# Fitting a minibinder to adenosylcobinamide-phosphate synthase

How does a small protein cover a helical surface that mixes greasy side chains with acidic ones? Burying the former pays, while burying the latter without polar partners is costly. This is the problem posed by adenosylcobinamide-phosphate synthase from Microlunatus. Every structure here, and every verdict on binding, comes from computation rather than measurement.

Target: MSATSQLSRVAGLALGYLAGRMIEQPLRRKPVEGFERVSTAIEDRTYADDANWGTVHTATVVGGIAVAGLAVERLTRNVPVLHALATAAATAVVLEGGPDDEPRPARAVIGPLIWGAAFGIPGLLGYRAAHVVADQIGTGDEKYASFGRSAILLRDLLDWLPNQLTEIVEDSAANSRPNPPR

Starting 64-residue binder: SAAFYIIMLLLFEGFAEDYFGKRPGWRERVRRDIERLEAMDLDSEADRRLRDLAIRIFRRLLAR

Predicted complex (target, then binder):
């Protein structure tokens, strides 16, 4: 990845974070709600009390949006302003919470930023899509006990590294305080 | 590549062991993994940062 593409990615992530703190949650939720409806419509055709069909569903939905993100990433990366704006828009949509919310750093902010920094727009969208699918079919109830297994695994895999980093950051902040926790 | 090797260590010795339950000998394997990572001579700053992050994560997992 070129230095220019790295700068436009970082700029886009930063701008998307700031924009997300400024834009009201209902407006930012509209693209996610559209994606949720698409995932539900796909489930109407993929659902079975079977883990293999759950894997097909999860791979189709998460893989599909990740491919769409890759297409946007590829089409914009040679135009730095457009790349930064597309990345900012994706970041603002993907990040959860607003200025009034209590911090939920791993899922809400740290996870999307890690995968967005590593993979760009496909990372942002794929990460959020994995969480949407897991929220829908990874609930653990009887209907989804088998169907949701791959979605739960994917979410847990994608959250493992952000959770490790969040703990490192929290330990570093605690060690830097003048009055460390008792 | 070095990055791929480090990512596979994190996947199999980190995530999988943490998630599915640590198999016998895991702590000793991770200690050897840290030693091997510390001995790696890496040219790329990105690879060196990834190595150092992996070592830090593994040390935290051992401390638990």

The binder's first helix meets target Leu153, Asp156, Leu157 and Trp160, and its third runs from target Trp160 to Asp171. Each variant is built on the working design, the best so far, and compared with it. All mutations are in the binder.

## F15R, Y19W, R56I

Binder Phe15 rests on target Leu153, Asp156, Leu157 and Trp160. Binder Tyr19 touches Leu153 and hydrogen-bonds to Asp156, while binder Arg56 lies against target Ile168. Computed binding goes down sharply, with no reliable pose. Putting a charge among leucines is one plausible cause.

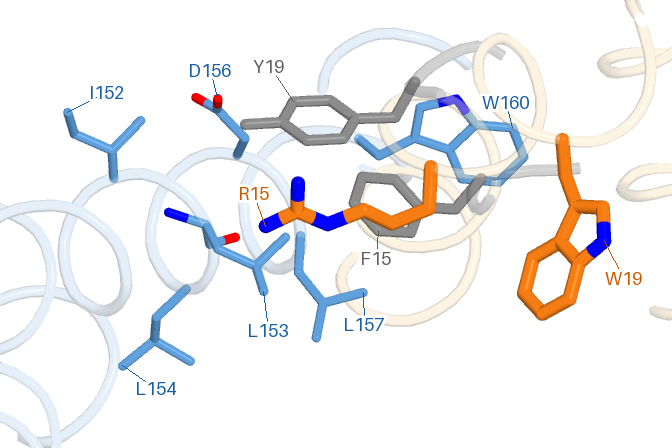
F15R and Y19W overlaid near target Leu153, Asp156 and Trp160, with old side chains gray, new ones orange and target residues blue. Each close-up shows one of several predicted models, with close polar atoms joined by dashes; a bond that most other predictions lack is treated as absent in the text.

## L10W, F15N, R60M

Binder Leu10 and Phe15 both touch target Trp160. Binder Arg60 packs against target Ile168 and forms salt bridges with Glu167 and Asp171. This variant is far inferior by the score and cannot be placed confidently. Lost aromatic packing and lost charge pairing could both contribute.

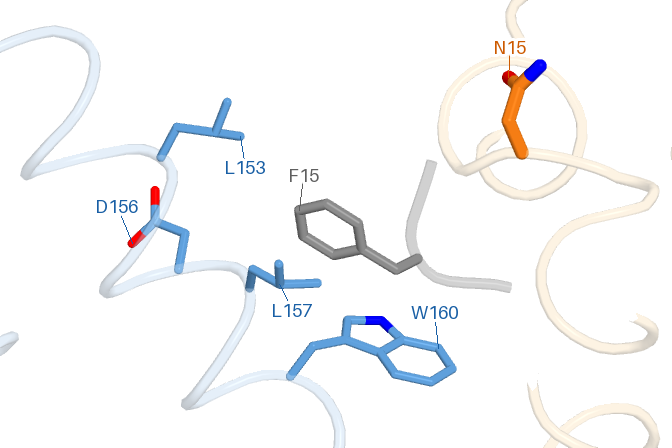
F15N overlaid beside target Leu153, Asp156, Leu157 and Trp160.

## A2P, M8F, D33H

Binder Ala2 and Met8, in the first helix, and Asp33, in the second, have no consistent target contact. Computed binding goes up, and this becomes the working design. The replacements make no consistent contact either, but binder Leu11 gains packing on target Leu157, and binder Asp18 on target Trp160. The effect may be indirect, and no single mutation can be credited.

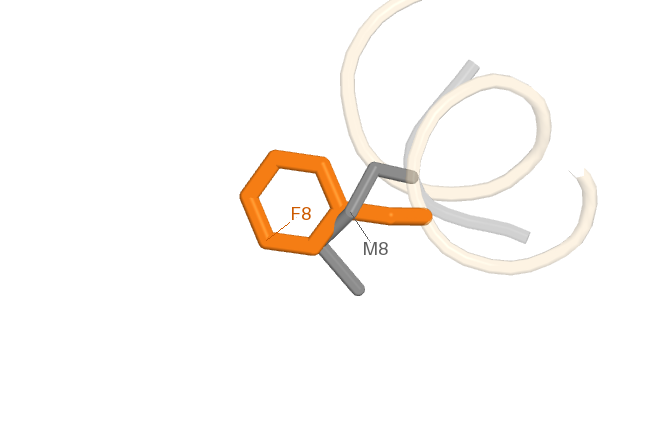
M8F, with no target residue near enough to draw.

## L53Q, R60Y, R64M

Binder Leu53 touches target Leu165, and binder Arg60 pairs with target Glu167 and Asp171. The binder's terminal Arg64 also pairs with Glu167 and hydrogen-bonds to target Gln164. Computed binding falls a long way, leaving the pose uncertain. Removing both positive partners of the acidic patch is a likely contributor.

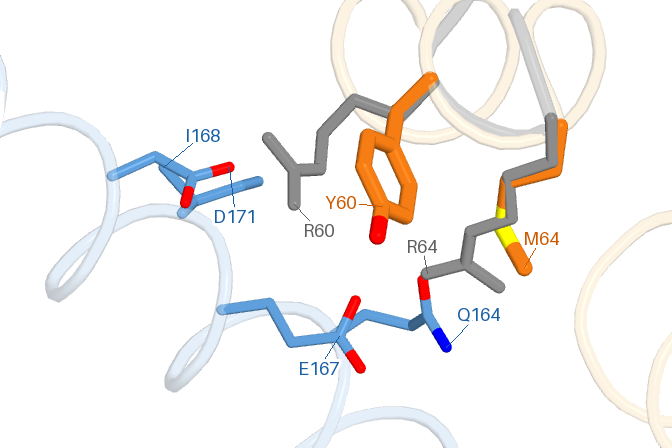
R60Y and R64M overlaid near target Gln164, Glu167, Ile168 and Asp171.

## R56Y

Binder Arg56 lies along target Ile168 and now hydrogen-bonds to Ser172. By the score, tyrosine is much inferior, and no dependable pose emerges. A rigid ring probably cannot copy arginine's flexible stem and charged tip.

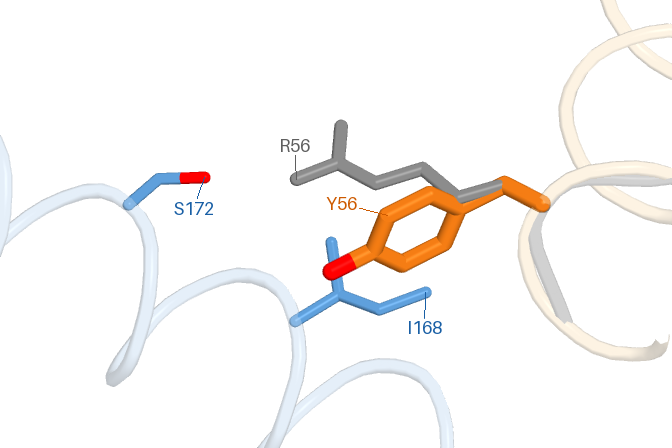
R56Y overlaid beside target Ile168 and Ser172.

## L10A, F15I, I57V

Binder Leu10, Phe15 and Ile57 all touch target Trp160, with Ile57 also reaching Gln164. Computed binding drops steeply, and the placement is unresolved. All three replacements are nonpolar but smaller, suggesting that hydrophobicity without enough volume is insufficient.

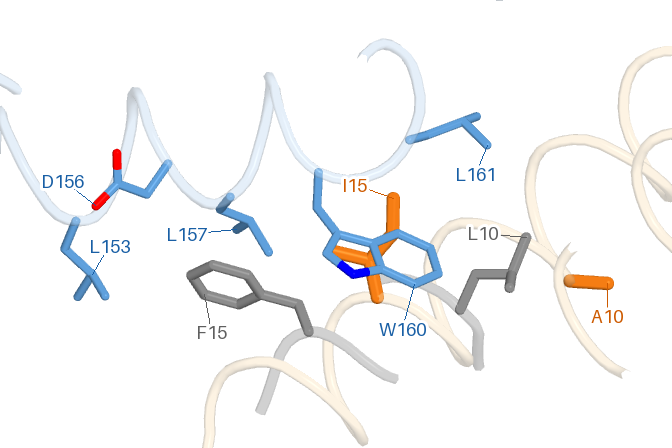
F15I and L10A near target Leu153, Leu157, Trp160 and Leu161.

## F4Y, L10K, D18K

Binder Phe4 sits on target Phe119. Binder Leu10 and Asp18 touch target Trp160, Asp18 through a hydrogen bond as well. The result is far inferior by the score, with no trustworthy pose. Lysine cannot accept a hydrogen bond as aspartate does, though the other mutations may matter too.

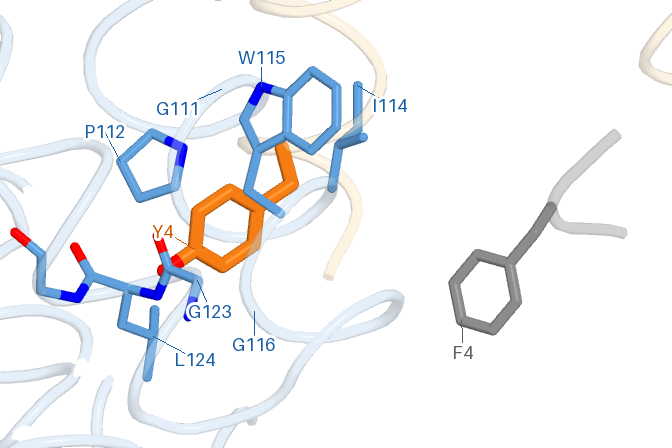
F4Y overlaid near target Pro112, Ile114 and Trp115.

## R49A

Binder Arg49, in the third helix, has no lasting contact with the target. Alanine proves superior by the score and is carried forward. It makes no contact either, and binder Arg56 loses its hydrogen bond to target Ser172, so the contacts do not explain the gain. Alanine's preference for helices might help.

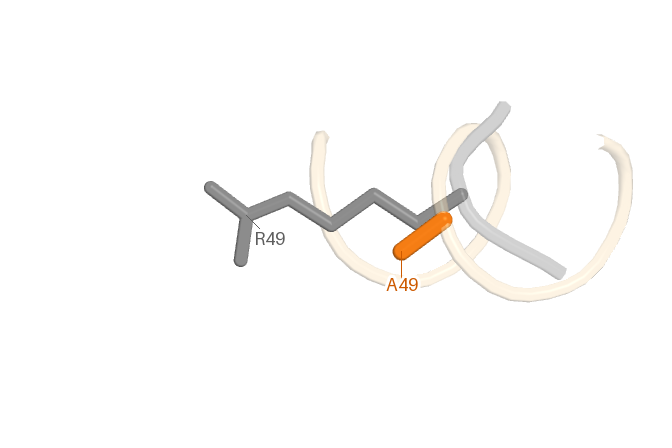
R49A, with no target residue within drawing range.

## F4Y, L10Q, F20Y

Binder Phe4 touches target Phe119, Leu10 touches target Trp160, and Phe20 only grazes target Leu153. Computed binding goes down heavily, and the binder adopts a different pose. Its Tyr4 meets target Met1, Gln6 and Val10 and hydrogen-bonds to the Ala117 backbone. Its Tyr20 lies on target Arg104 and Ile110, while Gln10 finds no regular partner. Added polarity may disfavor the original arrangement.

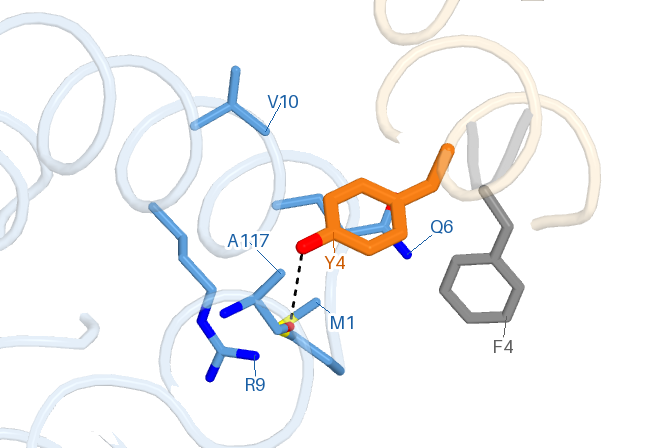
F4Y in the new pose, near target Met1, Gln6, Val10 and Ala117.

## Y19M

Binder Tyr19 packs against target Leu153 and Asp156 and hydrogen-bonds to the latter. With methionine, computed binding is much lower and the pose unreliable. Tyrosine seems suited to this boundary, offering a ring to the leucine and a hydroxyl to the acid. Methionine has neither.

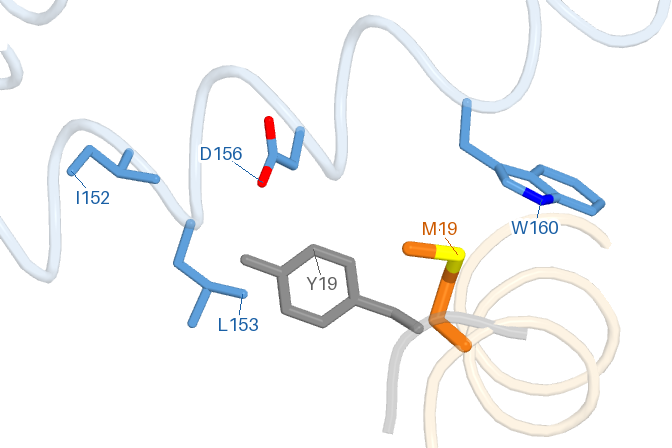
Y19M beside target Ile152, Leu153, Asp156 and Trp160.

## L10V, R60I, L61D

Binder Leu10 and Leu61 touch target Trp160, and binder Arg60 bridges target Glu167 and Asp171. The score puts this variant far below the working design, and no clear pose forms. Losing a positive charge while adding a negative one probably suits this acidic stretch poorly.

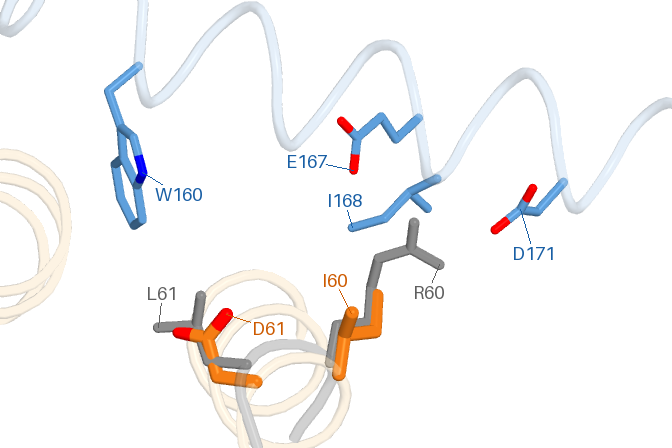
R60I and L61D overlaid near target Trp160, Glu167, Ile168 and Asp171.

## L11S

In the working design, binder Leu11 leans on target Trp115. Serine sends computed binding far down, without a convincing pose. A small polar side chain likely leaves this greasy surface poorly covered.

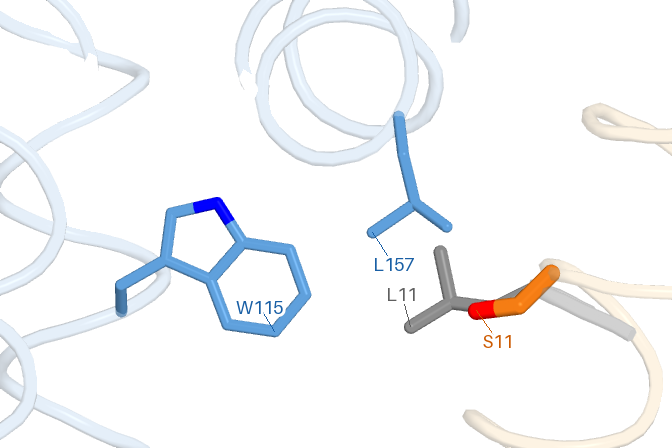
L11S overlaid near target Trp115 and Leu157.

## L9E, L10F, E17D

In the binder's first helix, Leu10 touches target Trp160, while Leu9 and Glu17 have no persistent target contact. Computed binding rises greatly, making this the working design.

None of the new residues holds a steady contact. Instead, binder Phe4 gains target Ala118, and binder Phe8, introduced earlier, gains target Trp115 and Phe119. Binder Leu53 lets go of target Leu165. The first helix may now seat better on the aromatic patch, although the responsible mutation is not isolated. Direct packing from position 10 appears dispensable.

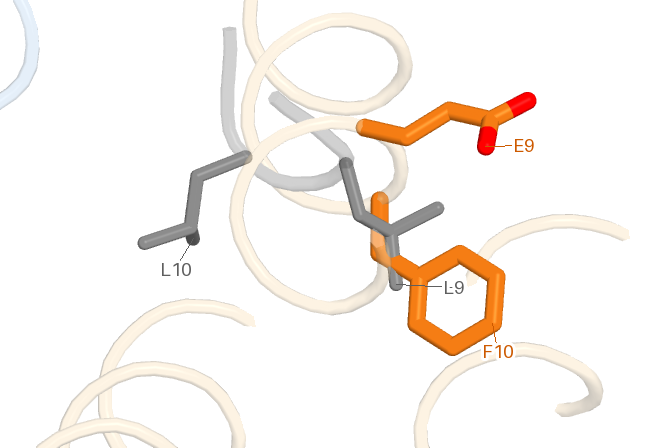
L10F and L9E, with no target residue close enough to show.

## D18S, Y19G, L61N

Binder Asp18 hydrogen-bonds to target Trp160, Leu61 packs on that same ring, and Tyr19 engages target Leu153 and Asp156. The variant is greatly inferior by the score.

Binder Ser18 and Gly19 merely brush Trp160. The binder's Leu11 loses Trp160 and its Phe15 loses Leu153. A new hydrogen bond from binder Asn61 to target Gln164, and Leu53's return to target Leu165, apparently cannot offset the thinner packing.

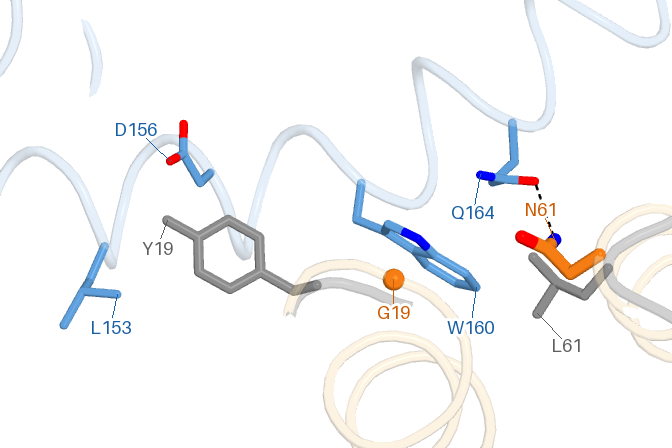
Y19G and L61N near target Leu153, Asp156, Trp160 and Gln164.

## L11F

Binder Leu11 now rests against target Trp160. Computed binding declines steeply with phenylalanine, and the placement is doubtful. Together with L11S, this suggests that the position needs leucine's size and shape as well as a nonpolar side chain.

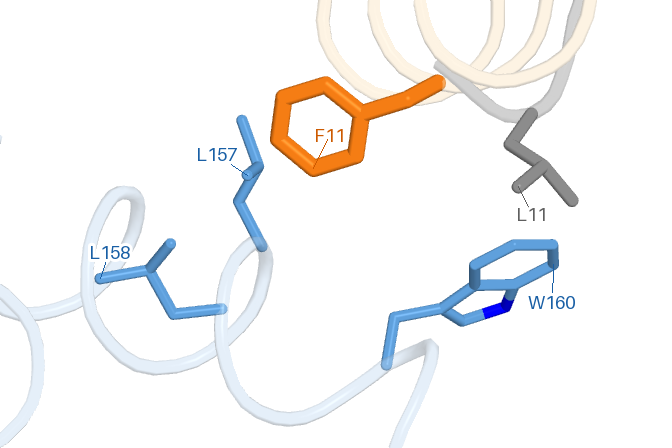
L11F overlaid beside target Leu157, Leu158 and Trp160.

## Y5W

Binder Tyr5 makes only glancing contact with target Phe119. Tryptophan is far inferior by the score. It finds no stable partner, the pose shifts, and binder Phe8 loses Phe119. The larger ring may disturb the seating of its neighbors.

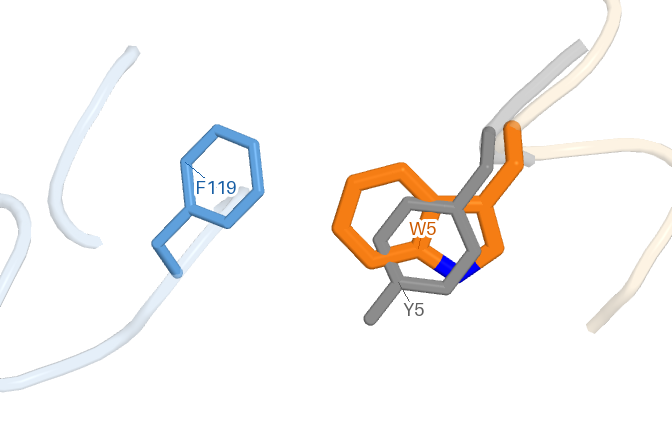
Y5W near target Phe119.

## F15M, R60F, R64N

Binder Phe15 covers target Leu153, Asp156, Leu157 and Trp160. Binder Arg60 pairs with target Glu167 and Asp171, while Arg64 now scarcely reaches Glu167. Computed binding goes down by a wide margin, with no settled pose. The lost ring at 15 and the lost salt bridges are both plausible causes.

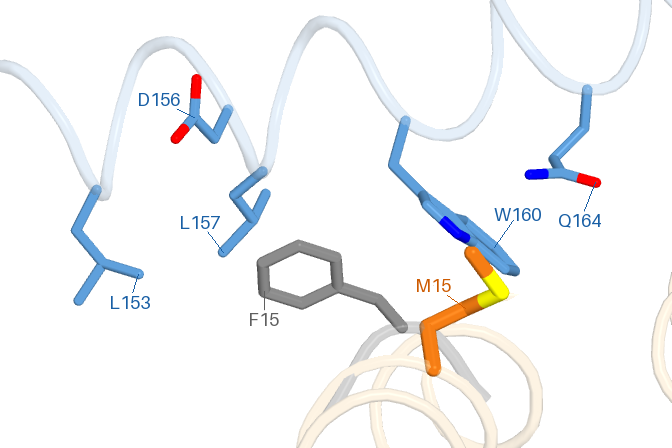
F15M overlaid near target Leu153, Asp156, Leu157 and Trp160.

## Y5P

Binder Tyr5 sits at the edge of the interface, just skimming target Phe119. Proline is much inferior by the score and yields no credible pose. Lacking a backbone NH, it may distort the helical turn carrying binder Phe4 and Phe8.

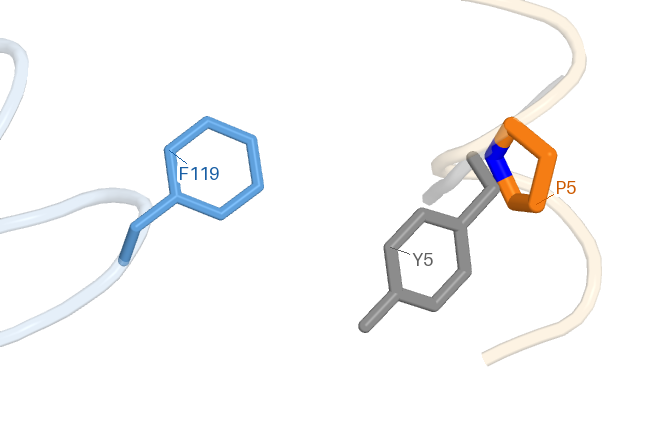
Y5P overlaid near target Phe119.

## What this target wants from a binder

The best design carries A2P, M8F, L9E, L10F, E17D, D33H and R49A. Its computed binding is far above that of the start, and its interface is confidently predicted.

Final binder: SPAFYIIFEFLFEGFADDYFGKRPGWRERVRRHIERLEAMDLDSEADRALRDLAIRIFRRLLAR

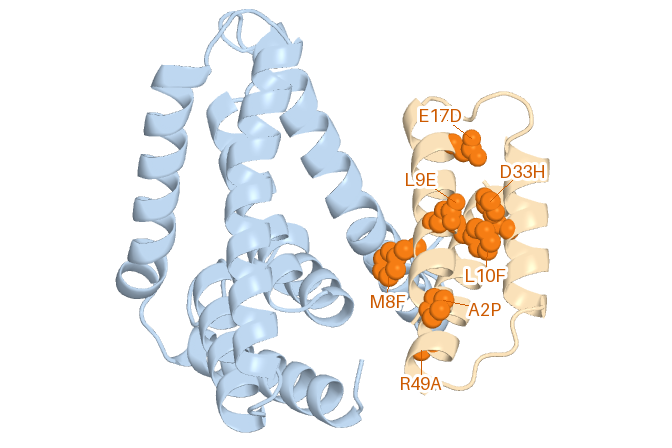
The final complex, with the target pale blue, the binder pale orange and the mutated side chains as orange spheres.

The predictions favor a broad nonpolar face. Binder Phe4 and Phe8 cover target Ala118 and Phe119, with Phe8 also reaching Trp115 and Leu161. Binder Phe12 and Phe15 share target Leu157, and binder Leu11, Phe15, Ile57 and Leu61 surround target Trp160.

Around that face, they favor matched polar groups: binder Asp18 for target Trp160, Tyr19 for target Asp156, Arg56 for target Ser172, and Arg60 for target Glu167 and Asp171. Single mutations support keeping binder Tyr5, Leu11, Tyr19 and Arg56. The case for Phe15 and Arg60 rests on contacts and combined mutations.

The models argue against shrinking or charging the nonpolar contacts, stripping arginines from the acidic patch, and putting extra bulk at binder positions 5 and 11 or proline at 5. Every predicted gain comes from mutations whose new side chains initially have no steady target contact, so the favored approach is to preserve the main contacts and vary the residues that support them.